Lab notebook: edits to a minibinder against a DUF465 domain protein

Target: DUF465 domain-containing protein, from Alphaproteobacteria (possibly one domain of it): MLNRFLSLRRRHAALDAAVETEQARPAPDTLTLTRLKKEKLAVKEELITAARNRVRRKLRRSHLKYPLQGV
Starting binder, the first baseline: DPESEEDRIMVEVSVDGNSLIATLIFKPKVSKREQKHAMRDLKNVMIEIASSLSVSPEDIDIQVEPGGKARITIRNALQ

Folding the sequences together gives this model.
């Protein structure tokens, strides 16, 4: 029921906004920026994994619908 | 299709900037008919993912490349 794709997109957007806010400060905190960018990378990896699994599942079902000899 | 060595259709998924990209790479023995079916299925699943991301269908780009590759991009997937 939970829409994981939209949740990941929203998390990334929130992290992106947080990076922009910190970078706009007169003296941005390097430790904070490093943490936020690391969290953004983790969200990207989750999205890639979720999308890859979804695509592979779809293609595997389609492969079973068409005989292996290509007929 | 449990073994990667026997996979005739390889799937790569990546993120570039804000875009989610899925690429099919076909081994030479994959027929044109089979390539068309796989591309249709990739298009359909990427449309489903884009809908789940609340991305407009207009942000879906389909590219068929020479050398047995097909690529579908969802722009603004991580906007």
């Amino acid at each position: 029921m939970l829409n994981r794709f939209l949740s990941l997109r929203r998390r990334h957007a929130a992290l992106d906004a947080a990076v922009e806010t910190e970078q706009a400060r007169p003296a941005p905190d390097t430790l904070t920026l490093t943490r936020l960018k690391k969290e953004k990378l983790a969200v990207k990896e989750e999205l890639i994994t979720a999308a890859r699994n979804r695509v592979r599942r779809k293609l595997r079902r389609s492969h079973l619908k068409y005989p292996l000899q290509g007929v | 299709d449990p073994e990667s060595e026997e996979d005739r259709i390889m799937v790569e998924v990546s993120v570039d900037g804000n875009s989610l990209i899925a690429t099919l790479i076909f081994k030479p023995k994959v027929s044109k008919r089979e390539q068309k079916h796989a591309m249709r299925d990739l298009k359909n699943v990427m449309i489903e993912i884009a809908s789940s991301l609340s991305v407009s269908p207009e942000d879906i780009d389909i590219q068929v490349e020479p050398g047995g590759k097909a690529r579908i991009t969802i722009r603004n997937a991580l906007q």

Every structure and effect below was computed with a structural model; all are likely, but none has been checked by experiment.

1. Carrying R33L + D41S + E48Q, the binder was predicted to be unchanged in binding relative to the baseline. All three sit on the binder's helix 2. D41 had packed against the target's K58 and S62 and hydrogen-bonded to S62; S41 kept only the hydrogen bond. R33 and E48 had made slight contact with the target's Y66 and K58, and their replacements made none. Serine is still polar, which may be why the S62 bond survived. The baseline stayed.

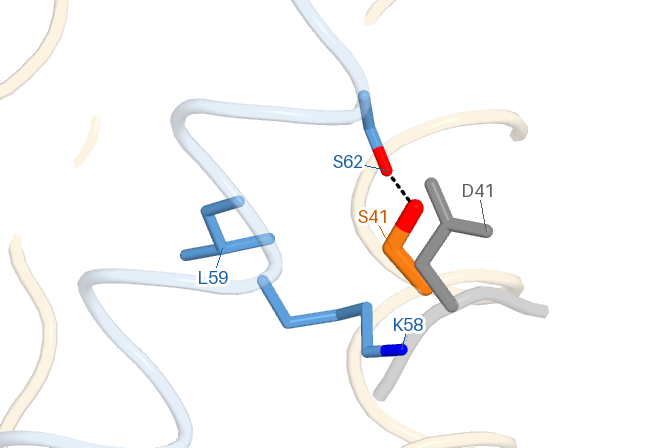
Close-up of D41S with target residues K58, L59 and S62; old side chain gray, new one orange, target blue. Only one of the repeated predictions is pictured each time, with dashes for its possible hydrogen bonds; the text counts only contacts that most of the models share.

2. If I had to sum up N18H + V55N + L78Y in a word, it'd be worse, and by a wide margin in the prediction. In the loop near the binder's C-terminus, Y78 packed against the target's H12, K44 and L47, just as L78 had. N55 gained a hydrogen bond to R9, and H18, like N18, touched nothing. Elsewhere V13 lost I48, L20 lost L47, and S54 lost its backbone hydrogen bond to R9. Tyrosine's extra bulk may have disturbed these neighbors, but the edits were not separated. The baseline stayed.

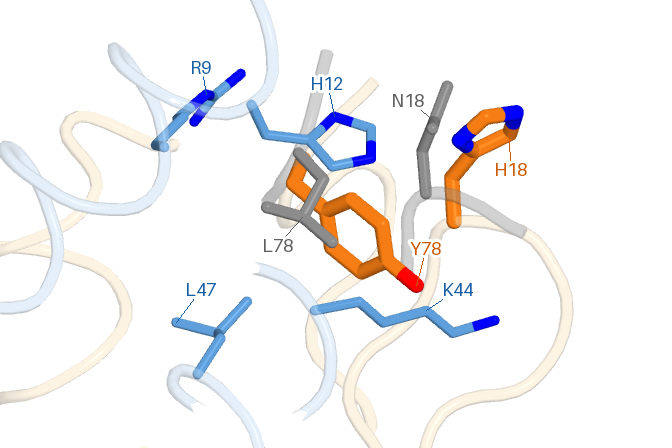
Close-up of L78Y and N18H with target residues R9, H12, K44 and L47.

3. The E12I + S52D + S54R mutant should, by prediction, bind the target more avidly than the baseline. At the end of helix 2, D52 kept S52's packing on the target's F5 and its backbone hydrogen bond to N3, then added packing on N3 and a salt bridge with the target's R54. The binder's own R54, in the next loop, gained packing on L6 and kept the backbone bond to R9. I12, on strand 1, had no contact, as before. Aspartate's negative charge plausibly suits the target's arginine. This mutant became the baseline.

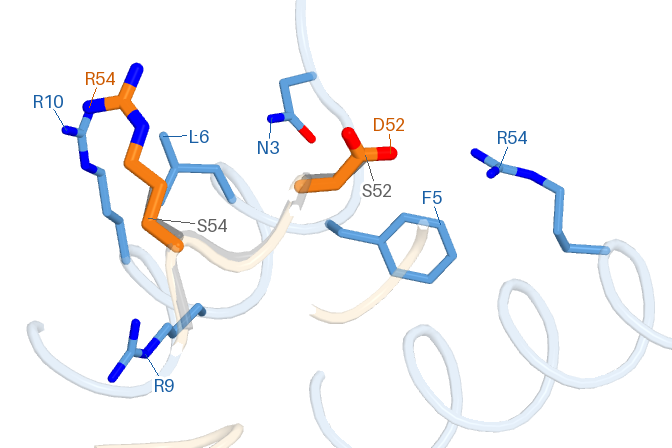
Close-up of S52D and S54R with target residues N3, F5, L6, R9, R10 and R54.

4. Comment attached to R33V + D52W + A77W: seems to hurt binding, in the model's estimate. W52 still packed against the target's F5 but lost the backbone bond to N3 and the salt bridge with R54. In the C-terminal loop, W77 exchanged a backbone hydrogen bond to R9 for packing on K44, L47 and I48. V33 lost a slight contact with Y66. Uncharged tryptophan cannot replace aspartate's salt bridge, which may be part of the cost. The baseline stayed.

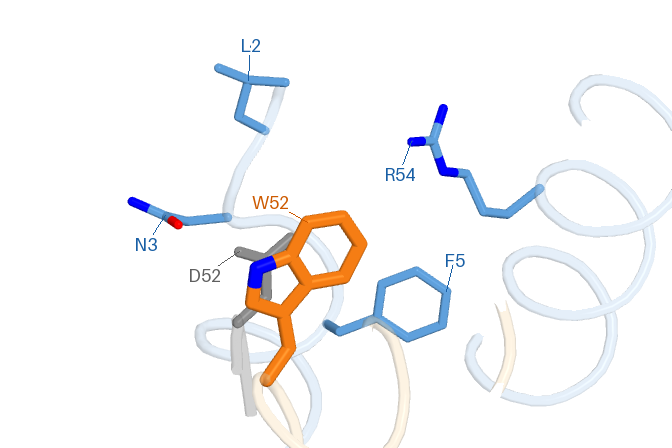
Close-up of D52W with target residues L2, N3, F5 and R54.

5. Carrying S14V + L53Y + N76Y, the binder was predicted to be severely impaired in binding relative to the baseline. L53, at the end of helix 2, had packed against the target's F5 and R9 and made a backbone hydrogen bond to R9; N76, in a loop, had made another. S14, on strand 1, had only brushed I48. The model could not place this mutant reliably, so its new contacts can't be read. Tyrosine may be too large at 53, though any of the three could be responsible. The baseline stayed.

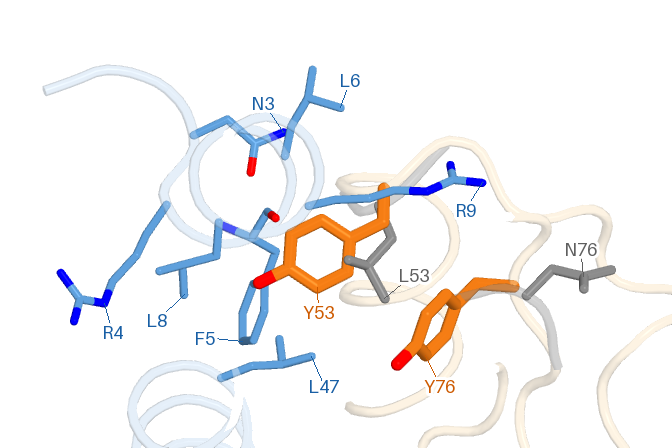
Close-up of L53Y and N76Y, laid onto the earlier design's pose, with target residues N3, R4, F5, L6, L8, R9 and L47.

6. If I had to sum up S14A + V15L + D41E in a word, it'd be neutral, as predicted. E41 kept D41's packing on the target's K58 and its hydrogen bond to S62, adding packing on S62 and a salt bridge with K58. On strand 1, L15 held K44 and I48 and reached L47 too, while A14 lost a slight contact with I48. Against that, L20 lost L47, and Q79 lost its backbone bond to R9. Those losses may have offset the new charge pairing. The baseline stayed.

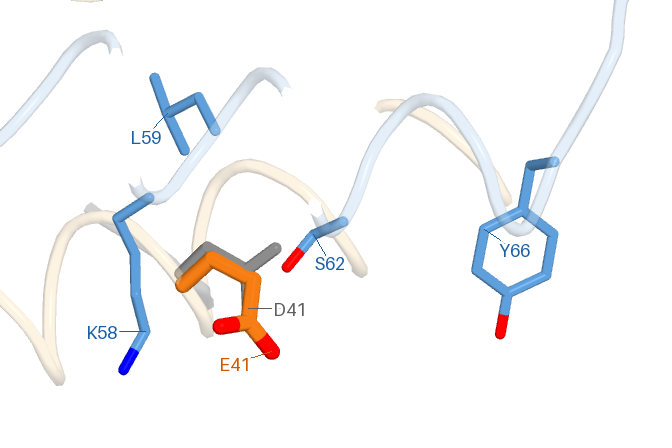
Close-up of D41E with target residues K58, L59, S62 and Y66.

7. The V11S + R33K + R54E mutant should, by prediction, bind the target just as the baseline does. E54 kept everything the binder's R54 had: packing on the target's L6 and a backbone hydrogen bond to R9. On strand 1, V11 had packed against V55 and R56; S11 made only light contact there and with L59. K33 lost a slight touch on Y66. A backbone bond does not need a particular side-chain charge, which may be why reversing it at 54 cost little. The baseline stayed.

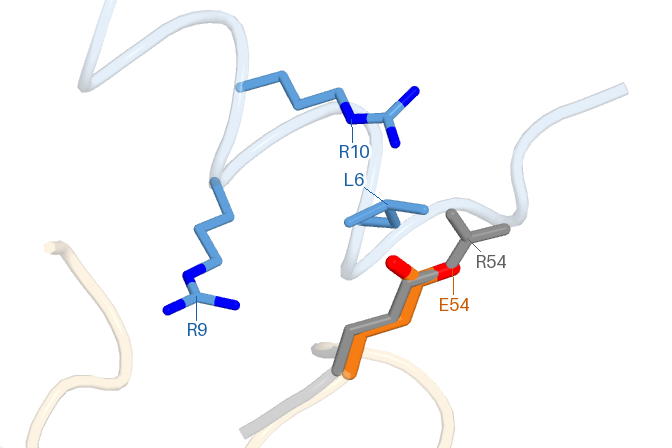
Close-up of R54E with target residues L6, R9 and R10.

8. Comment attached to E6Q + D52N + Q79R: seems not to matter for binding, in the model's estimate. N52 kept the backbone bond to the target's N3 and the packing on F5, but lost the salt bridge with R54. On helix 1, E6 had packed against R56 and formed a salt bridge with it; Q6 only grazed R60. R79 kept the backbone bond to R9. Neither asparagine nor glutamine carries a charge, so both salt bridges went, yet the remaining contacts were apparently enough. The baseline stayed.

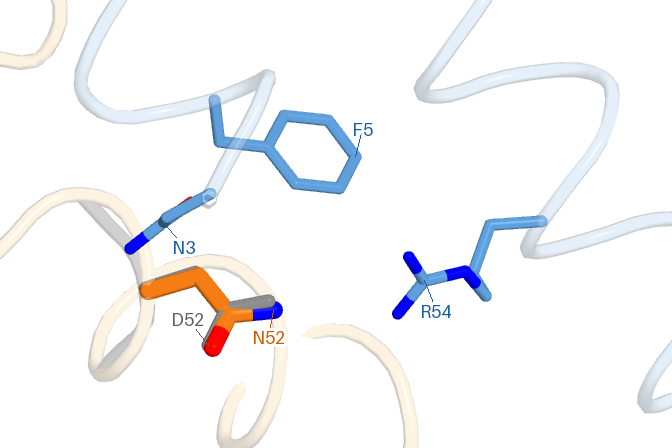
Close-up of D52N with target residues N3, F5 and R54.

9. Carrying I49F + V55W + N76G, the binder was predicted to be severely impaired in binding relative to the baseline. I49, on helix 2, had packed against the target's F5, A51 and R54. V55, in a loop, had lightly touched R9, and N76 had made a backbone hydrogen bond to it. No trustworthy placement came out for the mutant, so its contacts are unknown. Phenylalanine may be too bulky at 49, but the edits came together. The baseline stayed.

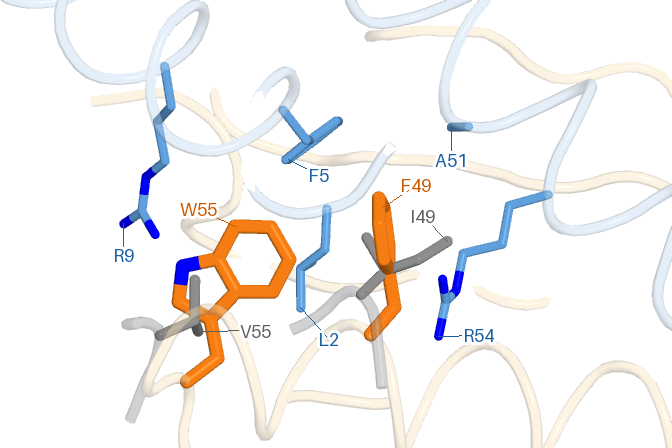
Close-up of I49F and V55W with target residues L2, F5, R9, A51 and R54.

10. If I had to sum up E34V + A38R + E48R in a word, it'd be worse, and heavily so in the prediction. All three lie on helix 2. E48 had formed a salt bridge with the target's R54; R48 touched nothing. V34 lost a slight contact with H63, and R38 swapped a light touch on L59 for one on K65. The whole binder shifted, and E5 lost its contacts with H63. Positive side chains probably sit poorly near the target's R54 and K65. The baseline stayed.

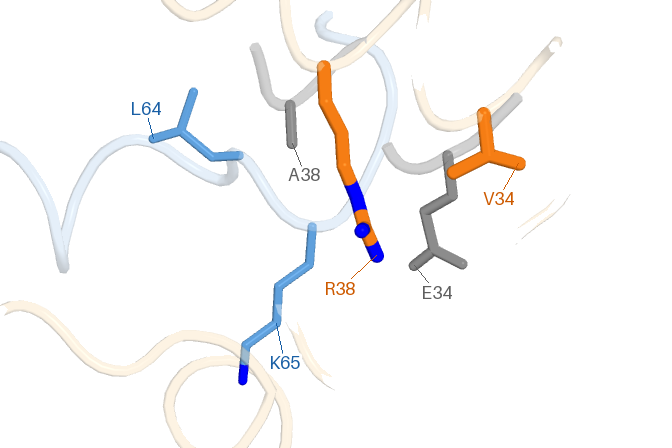
Close-up of E34V and A38R, the old binder laid onto the new pose, with target residues L64 and K65.

11. The E3D + R8M + Q79M mutant should, by prediction, bind the target just as the baseline does. M79, at the C-terminus, kept Q79's backbone hydrogen bond to the target's R9. M8, in a loop, lost a faint contact with H63, and position 3, on helix 1, touched nothing before or after. E5 lost its packing on H63. Since the bond at 79 comes from the backbone, the side chain there may matter little. The baseline stayed.

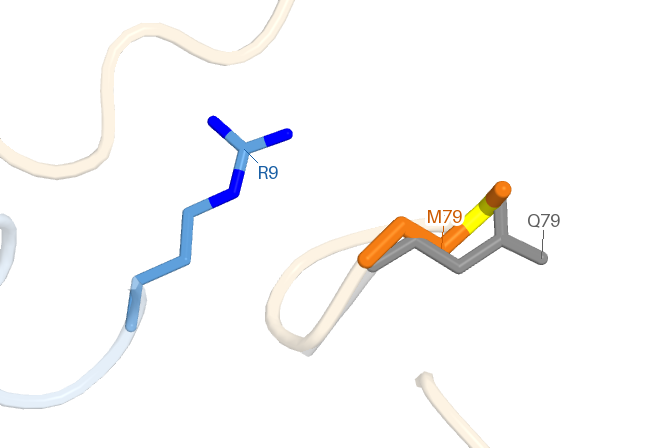
Close-up of Q79M with target residue R9.

12. Comment attached to E5D + E6L + V11T: seems not to matter for binding, in the model's estimate. T11 kept V11's packing on the target's V55 and R56. On helix 1, D5 kept H63 but lost R60 and a hydrogen bond to H63, while L6 gave up a salt bridge with R56 and packed against R56, L59 and R60. P2 gained L64, and E3 gained a salt bridge with R60. Threonine is close to valine in size, which fits the steady contacts at 11. The baseline stayed.

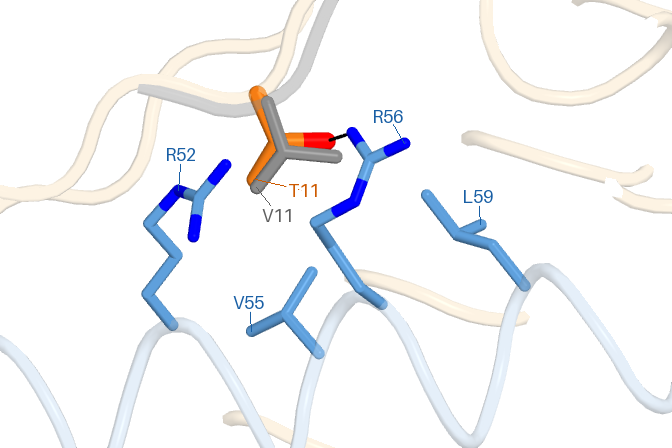
Close-up of V11T with target residues R52, V55, R56 and L59.

13. Carrying L20F + L42F + M46E, the binder was predicted to be severely impaired in binding relative to the baseline. L20, on strand 2, had packed against the target's L47 and A51; L42, on helix 2, against V55, which M46 also touched lightly. The model gave no dependable pose for the mutant. Two larger rings and a new charge in a greasy area may all be unwelcome, and nothing here separates them. The baseline stayed.

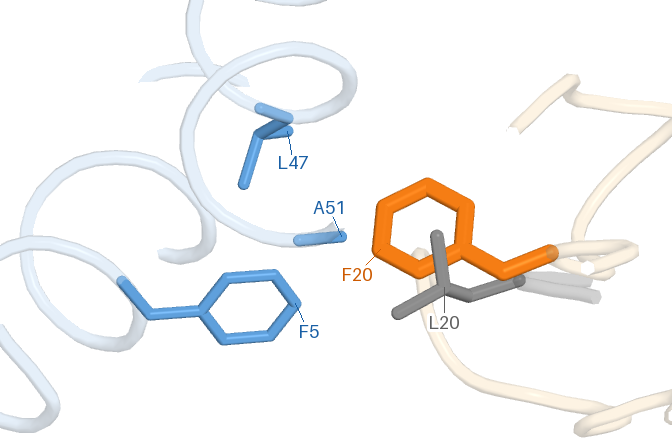
Close-up of L20F with target residues F5, L47 and A51.

14. If I had to sum up P2E + R33L + L53D in a word, it'd be worse, again by a wide margin in the prediction. L53 had packed against the target's F5 and R9, with a backbone hydrogen bond to R9. P2, on helix 1, had no contact, and R33 only a slight one with Y66. The mutant could not be placed with any confidence. Charged aspartate is a poor match for greasy F5, a plausible but unisolated cause. The baseline stayed.

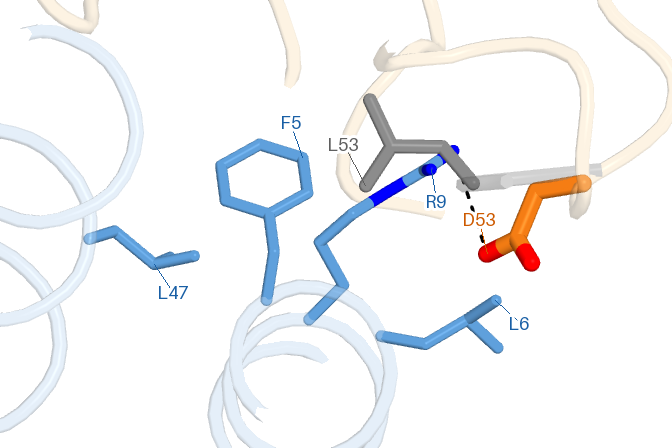
Close-up of L53D with target residues F5, L6, R9 and L47.

15. The V13I + A38V + D41I mutant should, by prediction, bind the target more avidly than the baseline. I41 gave up D41's hydrogen bond to S62 but packed against the target's K58, L59 and S62. On strand 1, I13 kept I48 and R52 and lost A51; V38 lightly touched L59 and L64. D7 and R8 newly packed against P67, and R8 against Q69, while E5 lost H63 and V11 lost V55. Isoleucine's greasy surface may suit L59. This mutant became the baseline.

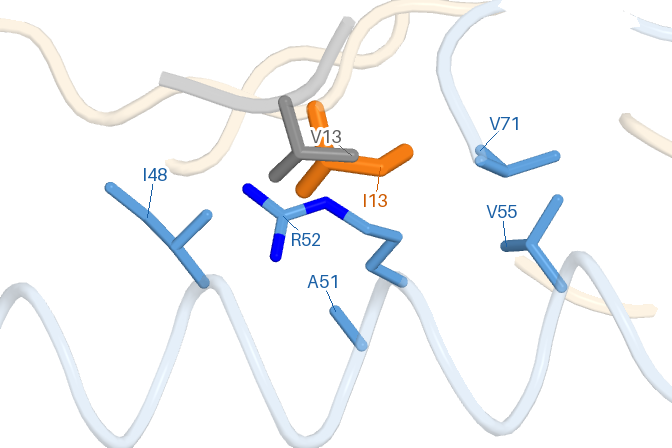
Close-up of V13I with target residues I48, A51, R52, V55 and V71.

16. Comment attached to S14N + V45L + L78Q: seems to hurt binding badly, in the model's estimate. Q78 still packed against the target's H12 and L47 but lost K44 and a backbone hydrogen bond to H12. L45, on helix 2, kept V45's packing on R54, V55 and K58, and N14 made only light contacts. R8 lost P67 and Q69, and I9 lost its backbone pairing with P67. Polar glutamine probably suits L47 less well than leucine. The baseline stayed.

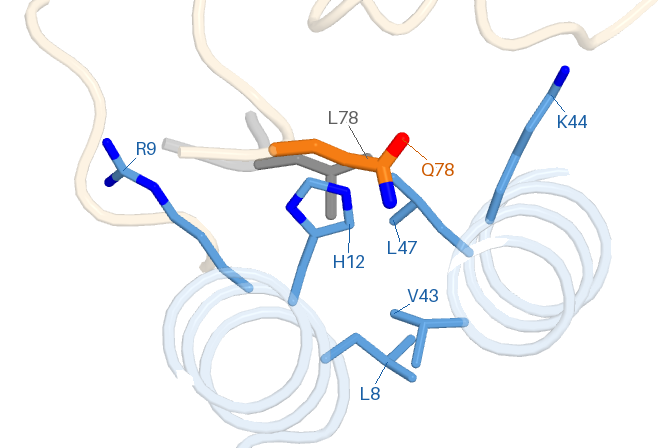
Close-up of L78Q with target residues L8, R9, H12, V43, K44 and L47.

The best design was the mutant from trial 15, which also carries the trial 3 edits and was predicted to bind far better than the starting binder: DPESEEDRIMVIISVDGNSLIATLIFKPKVSKREQKHVMRILKNVMIEIASDLRVSPEDIDIQVEPGGKARITIRNALQ

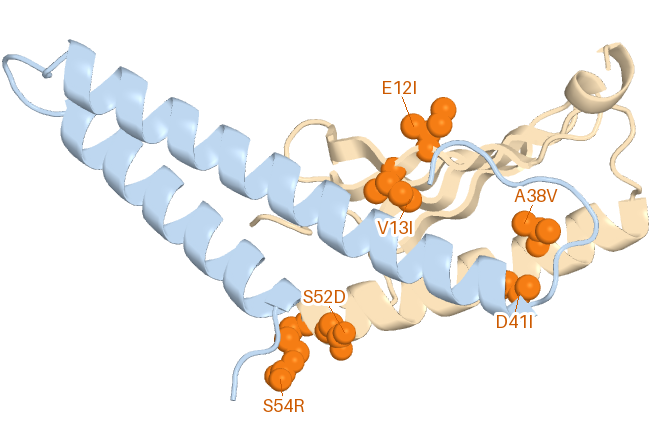
The whole final complex, target pale blue and binder pale orange, with side chains that differ from the start as orange spheres.

What this target wants from a binder, as far as the predictions go, is a greasy helix 2 with a charged end. L42, V45, I49 and L53 cover the target's F5, A51 and V55 and the flanks of R54 and K58. The predictions favor keeping medium-sized aliphatic side chains here: mutants with phenylalanine at 42 or 49, or tyrosine or aspartate at 53, all fared far worse, though always with other edits. Position 41 tolerated serine and glutamate, and isoleucine came with a gain.

D52 suits the target's R54, yet asparagine appeared without a loss, so the salt bridge may help without being essential; tryptophan there is best avoided. At 48, an acidic residue can pair with the target's R54 or K58. Glutamine was tolerated in company, while arginine came with a large loss.

On the strands, V15 and L20 pack near L47 and I48, and I13 covers I48 and R52. I9 and V11 pair through their backbones with the segment from P67 to V71. L78 should probably stay leucine, since the tyrosine and glutamine mutants both fell far behind. Backbone bonds to R9 at 54 and 79 survived several side chains, so those positions look freer. N76 makes one too, but both mutants that changed it failed badly in the model, so caution is wise there.